The surface at issue here is greasy and polar at once. Aromatic and aliphatic side chains crowd together on strands and helices, with acidic residues and loop backbone close by. How does a binder bury the greasy part without leaving polar groups unsatisfied?

The target is the ribosomal silencing factor RsfS from the PVC group of bacteria, possibly a single domain of it. RsfS proteins are known for binding the large ribosomal subunit and hindering its pairing with the small one. The binder is a nanobody. Structures and binding outcomes alike are computed here; nothing has been measured, and whether any of these designs really binds is unknown.

Target sequence: MDVMMTAEEQARRIAQALEDCKGTDVKVYDVRGKSALADFYVVATGAAAPHLKALIAASQRAMKEAGVASYRTSGDPESGWIVVDYIDVIVHVFSPEARAYYALEKLWV

Starting nanobody: QVQLQESGGGLVQAGGSLRLSCAASGSSFSSLPIGWYRQAPGKQREFVAISLGGFILLAGSVKGRFTISRDNAKNTVYLQMNSLEPEDTAVYYCNVPQHGTNYWGQGTQVTVSA

Modelled complex:
Amino acid sequence: MDVMMTAEEQARRIAQALEDCKGTDVKVYDVRGKSALADFYVVATGAAAPHLKALIAASQRAMKEAGVASYRTSGDPESGWIVVDYIDVIVHVFSPEARAYYALEKLWV
Amino acid sequence: QVQLQESGGGLVQAGGSLRLSCAASGSSFSSLPIGWYRQAPGKQREFVAISLGGFILLAGSVKGRFTISRDNAKNTVYLQMNSLEPEDTAVYYCNVPQHGTNYWGQGTQVTVSA
């Protein structure tokens, strides 16, 4: 069996949903062996707090359709960073300013 | 507006441990990204760790030695520092960015002697 509904497939499904919701600079990071928290991170930029909310909702709909409910959402749209933990995949949505400030992706390559 | 206060710094021998605390005021503590940064004399401030809810991230230089945790009941974030090395000597600051603005504490000195 080449691929089941794997963490990688979940991550790419979320990435597509974020792109469809007009998220920008959407990236998928394989963090197996680099993080104890998840297998993949999916990162996207939203233009403003309402857009960050919409991106999170899009990921939740995509994962509900795939049989995975969100377990934990943390962060505040007004702070510019929201995290959704789907166990095998963690989604990060940032405002442009927050994404540049934290620059966390450098730690995942 | 958030106010931050660090504590727990001090002098310790290499191989020792310290636990830093960052007490934060504000009604949205559990939703705030709270990070630790450090600055050694003559060097730029560098990232150490950040927490947002259950998500944590540590700098490569401290991975495996430091951990970060939260106590929402006390509005406090902790940085547990184990296996300390002289290179960890720095002033440690906690930080909360909010609405594009960074809030910093006063800093707490950590000194690791050989």

Residues are numbered sequentially along each chain as shown, not by an antibody scheme. In the starting model, the binder's F55 sits among the target's L37, Y41, W81, I90 and H92, while its L57 meets L104, L107 and W108. Binder P33 and I50 both lie against W81 and Y102, and L52 covers S74, G75, W81 and V83. From the third loop, N95 and N102 hydrogen-bond to Y101. The starting nanobody is the first working design, and each round edits the best one so far.

The first round makes I50→V/N102→E. In the binder's second loop, I50 touches the target's W81 and Y102; in the third, N102 packs against Y101 and hydrogen-bonds to it. Is the double variant predicted to bind the target less or more avidly than the working design? More avidly, by a plain margin, so both edits are carried forward. V50 keeps W81 but loses Y102, and E102 keeps only its packing on Y101. Binder H99 gains a hydrogen bond to the backbone of E78, which may help, though the two edits' shares can't be separated.

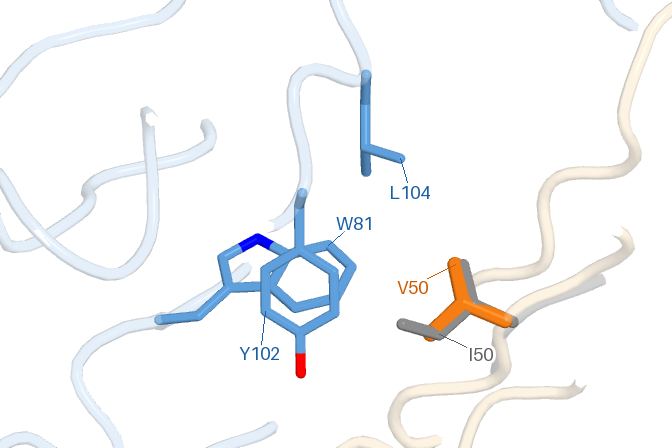
I50→V near the target's W81, Y102 and L104, with the old side chain gray, the new one orange and the target's residues blue. Each close-up shows one of several predicted models, with close polar atoms joined by dashes; the description keeps to bonds found in a majority of the models.

The next round tries S31→R/G53→L. Binder S31, in the first loop, rests on the target's G75; G53, in the second, only grazes S74. Estimate whether this pair improves, impairs or maintains binding. It likely impairs it, and the predicted loss is large, so the working design stands. The variant has no reliably modelled placement, so there are no new contacts to read. Both new side chains are much bulkier than the old ones, which may be the trouble, but this round can't say which matters.

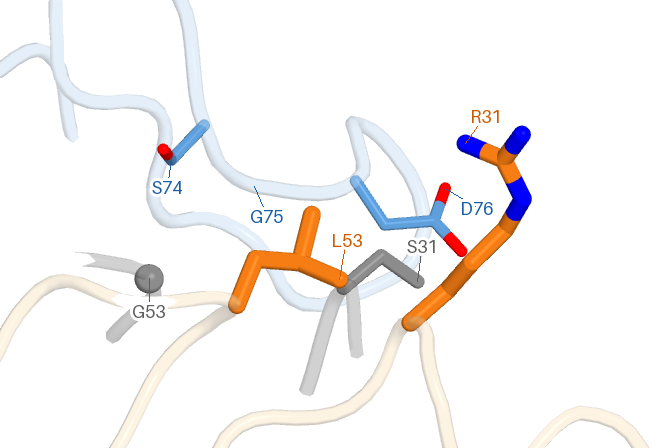
S31→R/G53→L beside the target's S74, G75 and D76.

Now L57→P, in the second loop, where the leucine packs against the target's L104 and L107. What is your best estimate: does the edit strengthen, weaken or preserve binding? It weakens it, by this estimate, and severely. The working design keeps L57. No dependable pose comes back for P57, so the contacts can't explain the drop; proline's rigid ring, which restricts the backbone, is one possible reason.

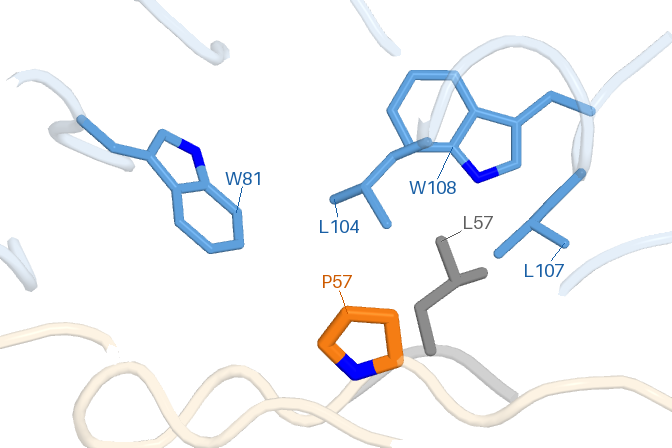
L57→P near the target's W81, L104, L107 and W108.

Consider F55→A. The phenylalanine reaches L37, Y41, W81, I90 and H92 on the target. Would the alanine variant bind less or more avidly than the working design? Far less avidly, according to the prediction, and F55 stays. The variant can't be placed with any confidence. Alanine is far smaller and has no ring, so it probably can't fill the space among those five residues.

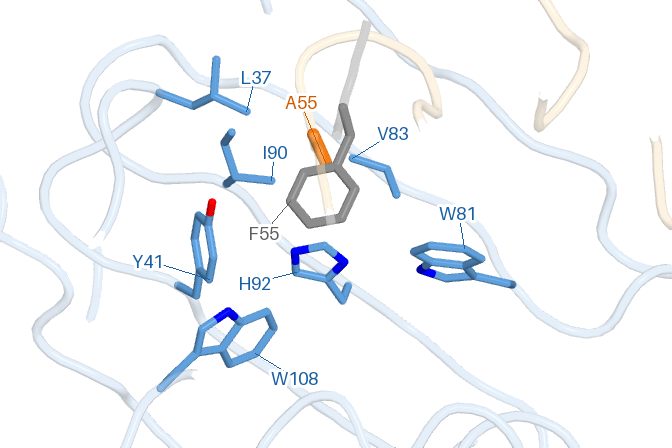
F55→A among the target's L37, Y41, W81, V83, I90, H92 and W108.

Another round changes the same position more gently but adds a second edit: P33→W/F55→L. Binder P33, in the first loop, packs on the target's W81 and Y102, and F55 has the contacts just described. Does the pair improve, impair or maintain binding? It likely impairs it, again by a wide predicted margin, and neither edit is kept. The modelled placement is too uncertain to yield contacts. Leucine is greasy but not aromatic, and tryptophan is much larger than proline; either change could be at fault, and this round doesn't separate them.

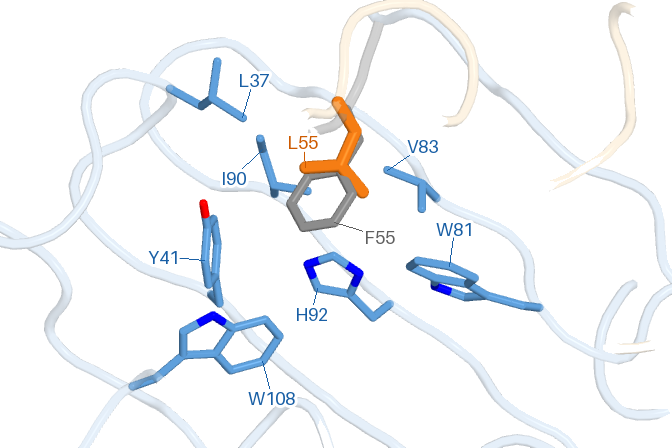
F55→L, laid onto the earlier design's pose, near the target's L37, Y41, W81, V83, I90, H92 and W108.

P97→Y moves to the third loop, where the proline lies against the target's Y101 and Y102. Does this edit strengthen, weaken or preserve binding to the target? It strengthens it, by this estimate, and by a large margin, so Y97 joins the working design. The tyrosine keeps both tyrosine contacts and adds A98. A larger aromatic side chain probably covers more of this aromatic stretch of helix.

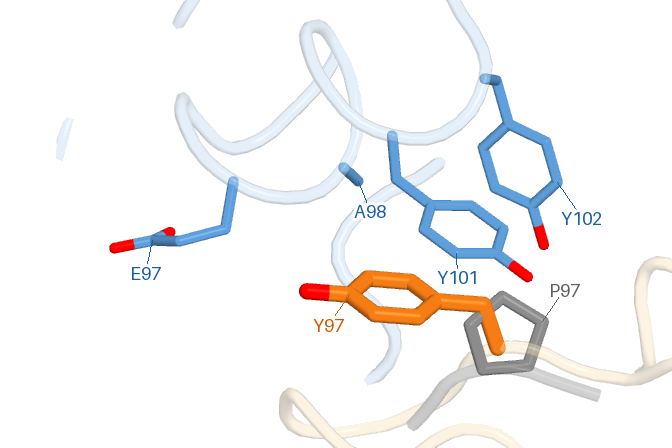
P97→Y beside the target's E97, A98, Y101 and Y102.

In the same loop, G100→N replaces a glycine that makes no steady contact with the target. Is the variant expected to bind less avidly, more avidly or equally? About equally, by prediction, so the working design keeps G100. N100 now packs on the target's E97, and binder F47 picks up L104. These additions bring no predicted benefit, and the contacts don't show why.

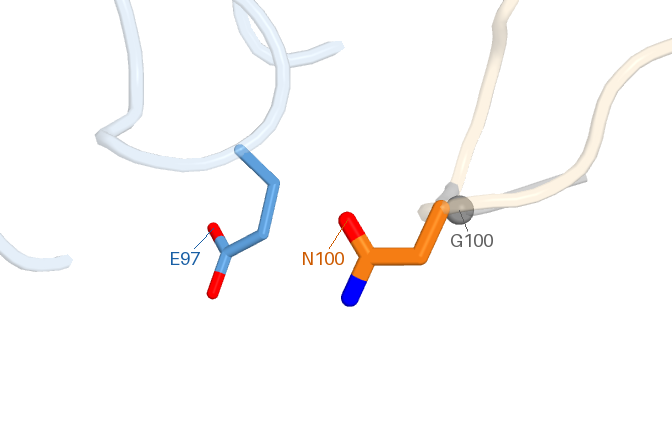
G100→N near the target's E97.

The next round pairs P33→Y/Y97→A. Binder P33 still packs on the target's W81 and Y102, while Y97 covers A98, Y101 and Y102. Estimate whether the pair improves, impairs or maintains binding. It likely impairs it, with a large predicted loss, and the working design is unchanged. No trustworthy pose is available for either new residue. Y97→A removes an aromatic ring and P33→Y adds one, so the loss can't be pinned on either from this round.

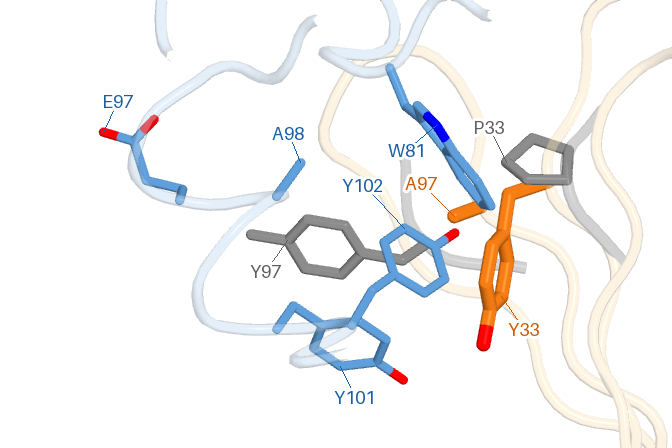
P33→Y/Y97→A, laid onto the earlier design's pose, near the target's W81, E97, A98, Y101 and Y102.

L52→Y swaps a leucine in the second loop that packs on S74, G75, W81 and V83 of the target. Your best estimate, please: is binding strengthened, weakened or preserved? Weakened, by this estimate, and heavily, so L52 remains. Yet Y52 gains hydrogen bonds to S79 and to the backbone of W81, and the backbone of binder Y97 gains one to Y102. On the other side, Y52 loses S74, S31 loses G75, V50 loses W81 and E102 loses its hydrogen bond to Y101. Perhaps the larger ring disturbs its neighbors more than its new bonds repay.

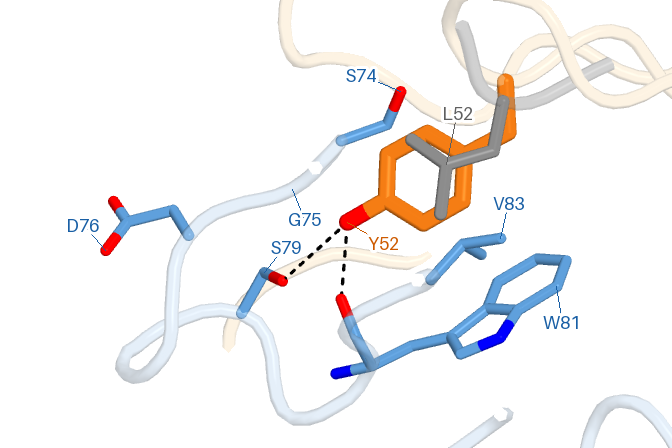
L52→Y near the target's S74, G75, D76, S79, W81 and V83.

G53→L now appears alone, at the glycine that barely reaches the target's S74. Is the variant predicted to bind less or more avidly than the working design? Far less avidly, so G53 stays. That makes G53→L enough by itself to account for a large predicted loss in the earlier pair with S31→R, whose own effect remains unknown. Here the backbone of L53 hydrogen-bonds to S74, F47 gains L104 and F55 gains I90. S31 trades G75 for D76, F55 loses Y41, and E102 loses its hydrogen bond to Y101. The contact changes are mixed and don't fully explain so large a drop; added bulk at a glycine is a plausible cause.

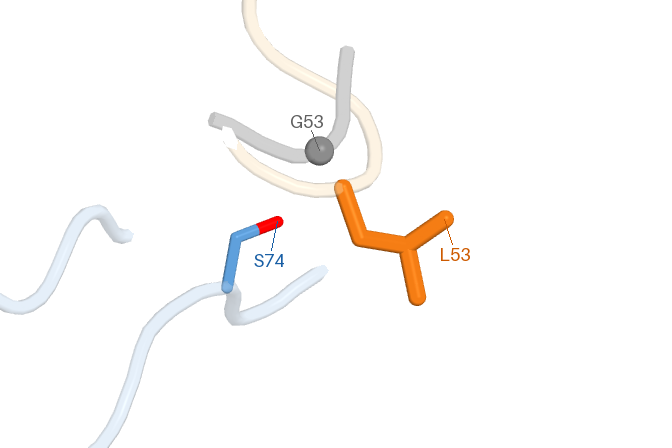
G53→L beside the target's S74.

Y97→Q tests whether a polar, non-aromatic side chain can replace the tyrosine that packs on A98, Y101 and Y102. Does it improve, impair or maintain binding? It likely impairs it, by a clear but not extreme predicted margin, and Y97 is retained. Q97 still packs on Y101, and its backbone hydrogen-bonds to Y102, but A98 is lost. F55 gains L104, while E102 loses its hydrogen bond to Y101. Losing the aromatic ring is the likely reason.

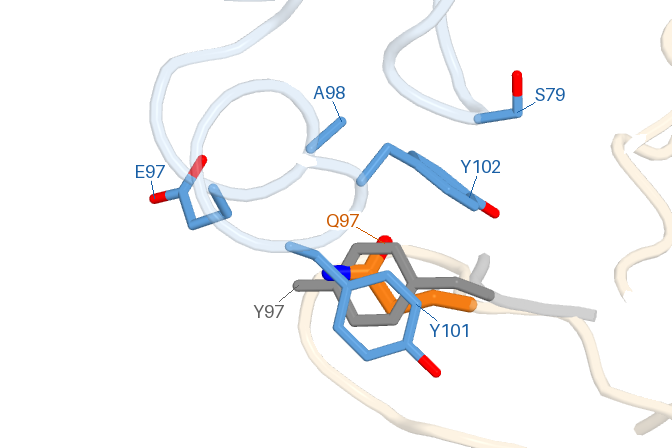
Y97→Q near the target's S79, E97, A98, Y101 and Y102.

P33→Y also returns without a partner. The proline packs on the target's W81 and Y102. Does the edit strengthen, weaken or preserve binding? It weakens it, by this estimate, and badly; P33 stays. So this edit alone is enough for a large predicted loss, whatever Y97→A added in the earlier pair. The variant has no settled pose, so its contacts offer no explanation. Tyrosine's greater size may be the problem.

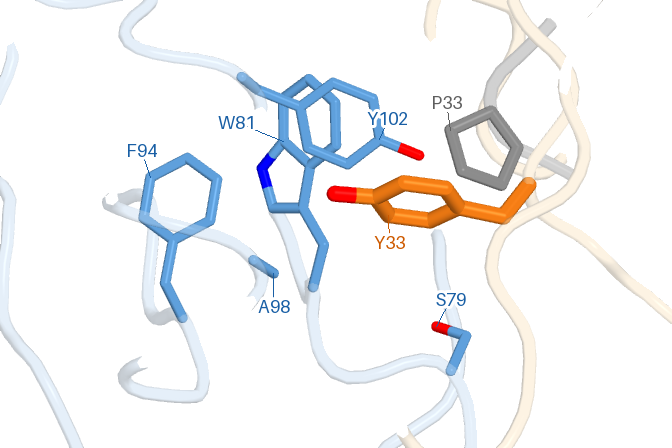
P33→Y near the target's S79, W81, F94, A98 and Y102.

V50→Q/F55→W changes two second-loop residues together. V50 touches the target's W81, while F55 packs on L37, Y41, W81 and H92. Would you expect less or more avid binding than the working design? Less avid, by a plain predicted margin, so both old residues stay. Q50 touches W81 and Y102. W55 keeps all of F55's contacts, adds V83, I90, L104 and W108, and hydrogen-bonds to Y41; meanwhile L57 loses L104. More contacts haven't meant better predicted binding, and nothing here shows which edit costs more.

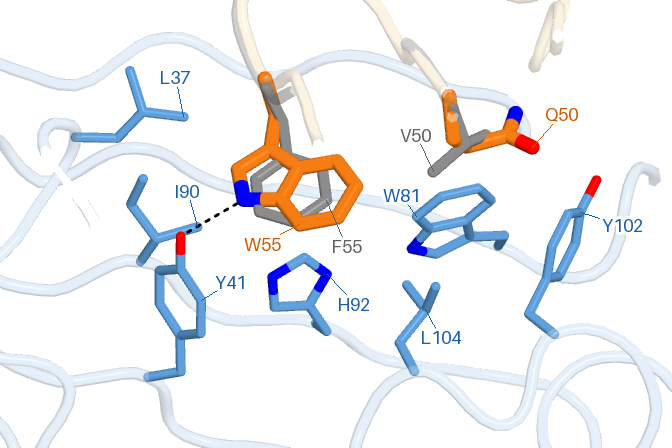
V50→Q/F55→W near the target's L37, Y41, W81, I90, H92, Y102 and L104.

Y97→F removes only the hydroxyl from the tyrosine that packs on A98, Y101 and Y102. Does it improve, impair or maintain binding? It likely maintains it: the prediction is about level, and the working design keeps Y97. F97 holds all three contacts and adds E97. The aromatic ring seems to matter more here than the hydroxyl.

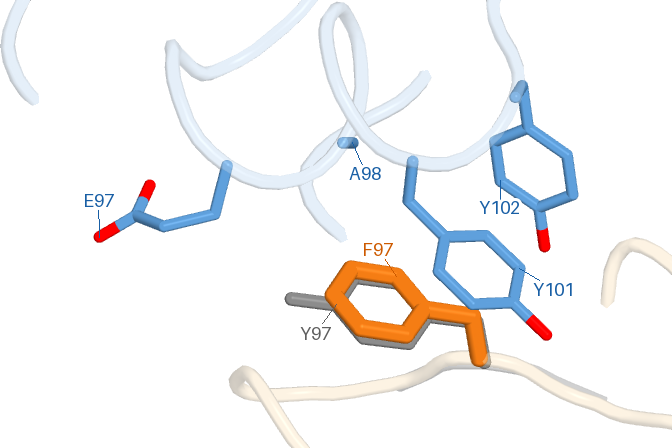
Y97→F beside the target's E97, A98, Y101 and Y102.

P33→F tries a ring without a hydroxyl at the proline that packs on W81 and Y102. Does this strengthen, weaken or preserve binding to the target? It weakens it, by this estimate, and by a wide margin, leaving P33 in place. Again the model settles on no placement. Since phenylalanine and tyrosine both fare badly here, the hydroxyl is unlikely to be the whole problem; size is a likelier one.

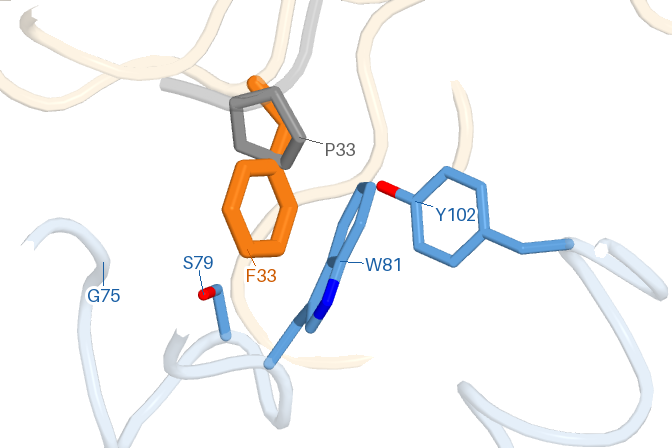
P33→F near the target's G75, S79, W81 and Y102.

L57→Q puts a polar side chain where the leucine packs on the target's L104, L107 and W108. Is the variant predicted to bind less or more avidly? More avidly, by a plain margin, so Q57 enters the working design. Q57 still packs on L107 and W108 and gains a hydrogen bond to W108, while F47 picks up L104. Glutamine can pack and hydrogen-bond at once, which probably suits this mixed spot.

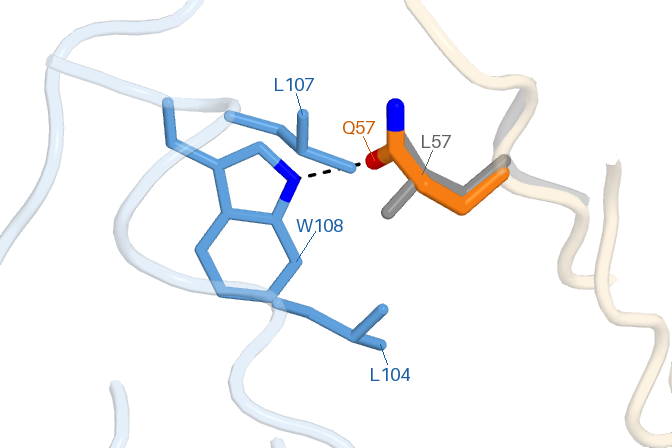
L57→Q near the target's L104, L107 and W108.

Q57→Y then replaces that glutamine, with its packing on L107 and W108 and its hydrogen bond to W108. Does it improve, impair or maintain binding? It likely impairs it, and the predicted loss is large, so Q57 stays. Y57 packs on L104 and L107 but loses W108 entirely, hydrogen bond included. F55 gains L104, while F47 loses both L104 and L107. Losing the hydrogen bond and F47's greasy contacts may outweigh what the ring adds.

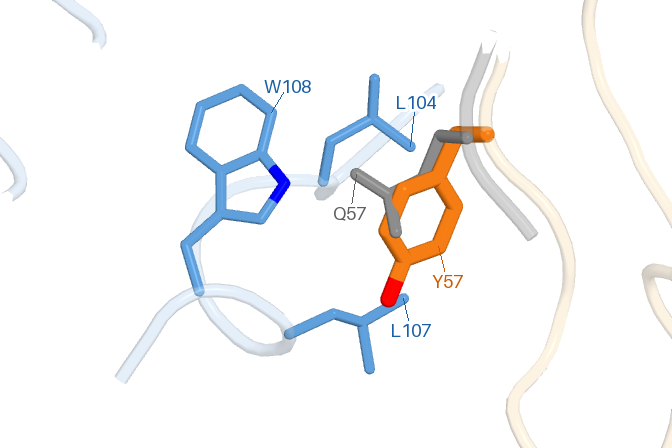
Q57→Y near the target's L104, L107 and W108.

L52→I/Q57→I places isoleucine at two second-loop positions. L52 packs on S74, G75, W81 and V83; Q57 packs on L107 and W108 and hydrogen-bonds to W108. Is binding strengthened, weakened or preserved? Weakened, by this estimate, and heavily, so neither edit is kept. I52 retains all four of its predecessor's contacts. I57 touches W81, L104 and W108 but lacks the hydrogen bond. S31 gains one to D76, F55 loses W81, and H99 loses its packing on E78. The lost bond at position 57 may contribute, but the edits weren't separated.

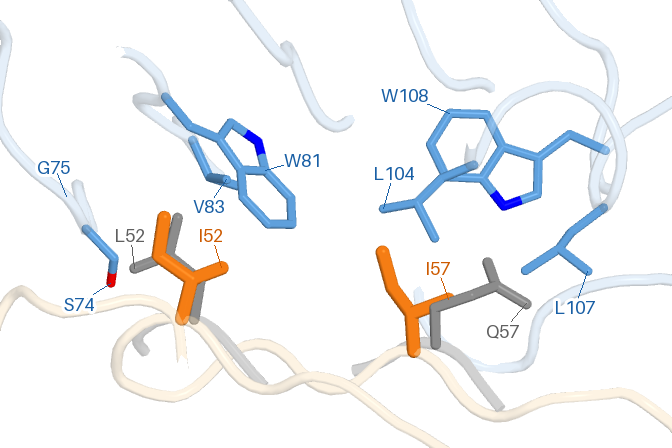
L52→I/Q57→I near the target's S74, G75, W81, V83, L104, L107 and W108.

The best design overall is therefore the one that took on L57→Q. It carries I50→V, N102→E, P97→Y and L57→Q, and is predicted to bind far more strongly than the starting nanobody.

Best design: QVQLQESGGGLVQAGGSLRLSCAASGSSFSSLPIGWYRQAPGKQREFVAVSLGGFIQLAGSVKGRFTISRDNAKNTVYLQMNSLEPEDTAVYYCNVYQHGTEYWGQGTQVTVSA

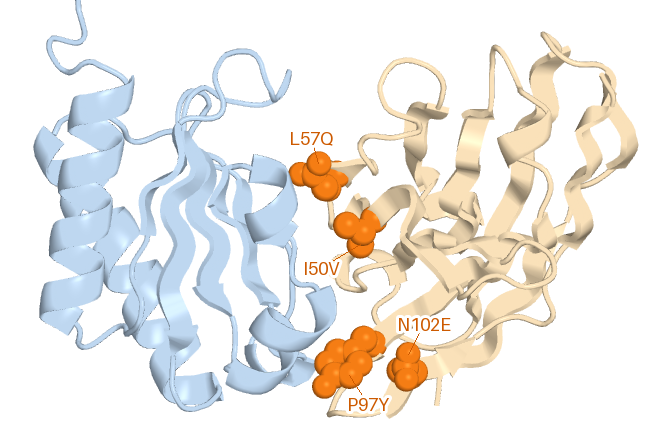
The whole final complex, with the target pale blue, the binder pale orange and the side chains that differ from the start shown as orange spheres.

So what does this target want from a binder? The predictions favor an aromatic side chain at position 97, against A98, Y101 and Y102: tyrosine and phenylalanine score alike, and glutamine falls behind. They favor phenylalanine at 55, in the pocket lined by L37, Y41, W81, I90 and H92. Alanine alone is predicted to be far worse there, while leucine and tryptophan were tried only alongside other edits.

At 57, the predictions favor a side chain that packs on L107 and W108 and also hydrogen-bonds to W108. Glutamine does both; proline and tyrosine are each predicted to do much worse, and isoleucine did so only in a pair. At 52, leucine is the safe choice over tyrosine, with isoleucine unresolved.

Avoid bulk at 33 and 53. Proline at 33 outranks tyrosine and phenylalanine by far, and glycine at 53 outranks leucine just as clearly. Valine at 50 and glutamate at 102 came in together, so their separate worth is open. Position 100 appears tolerant, at least of asparagine. Above all, don't judge an edit by its number of contacts: several variants gained some and were still predicted to bind worse.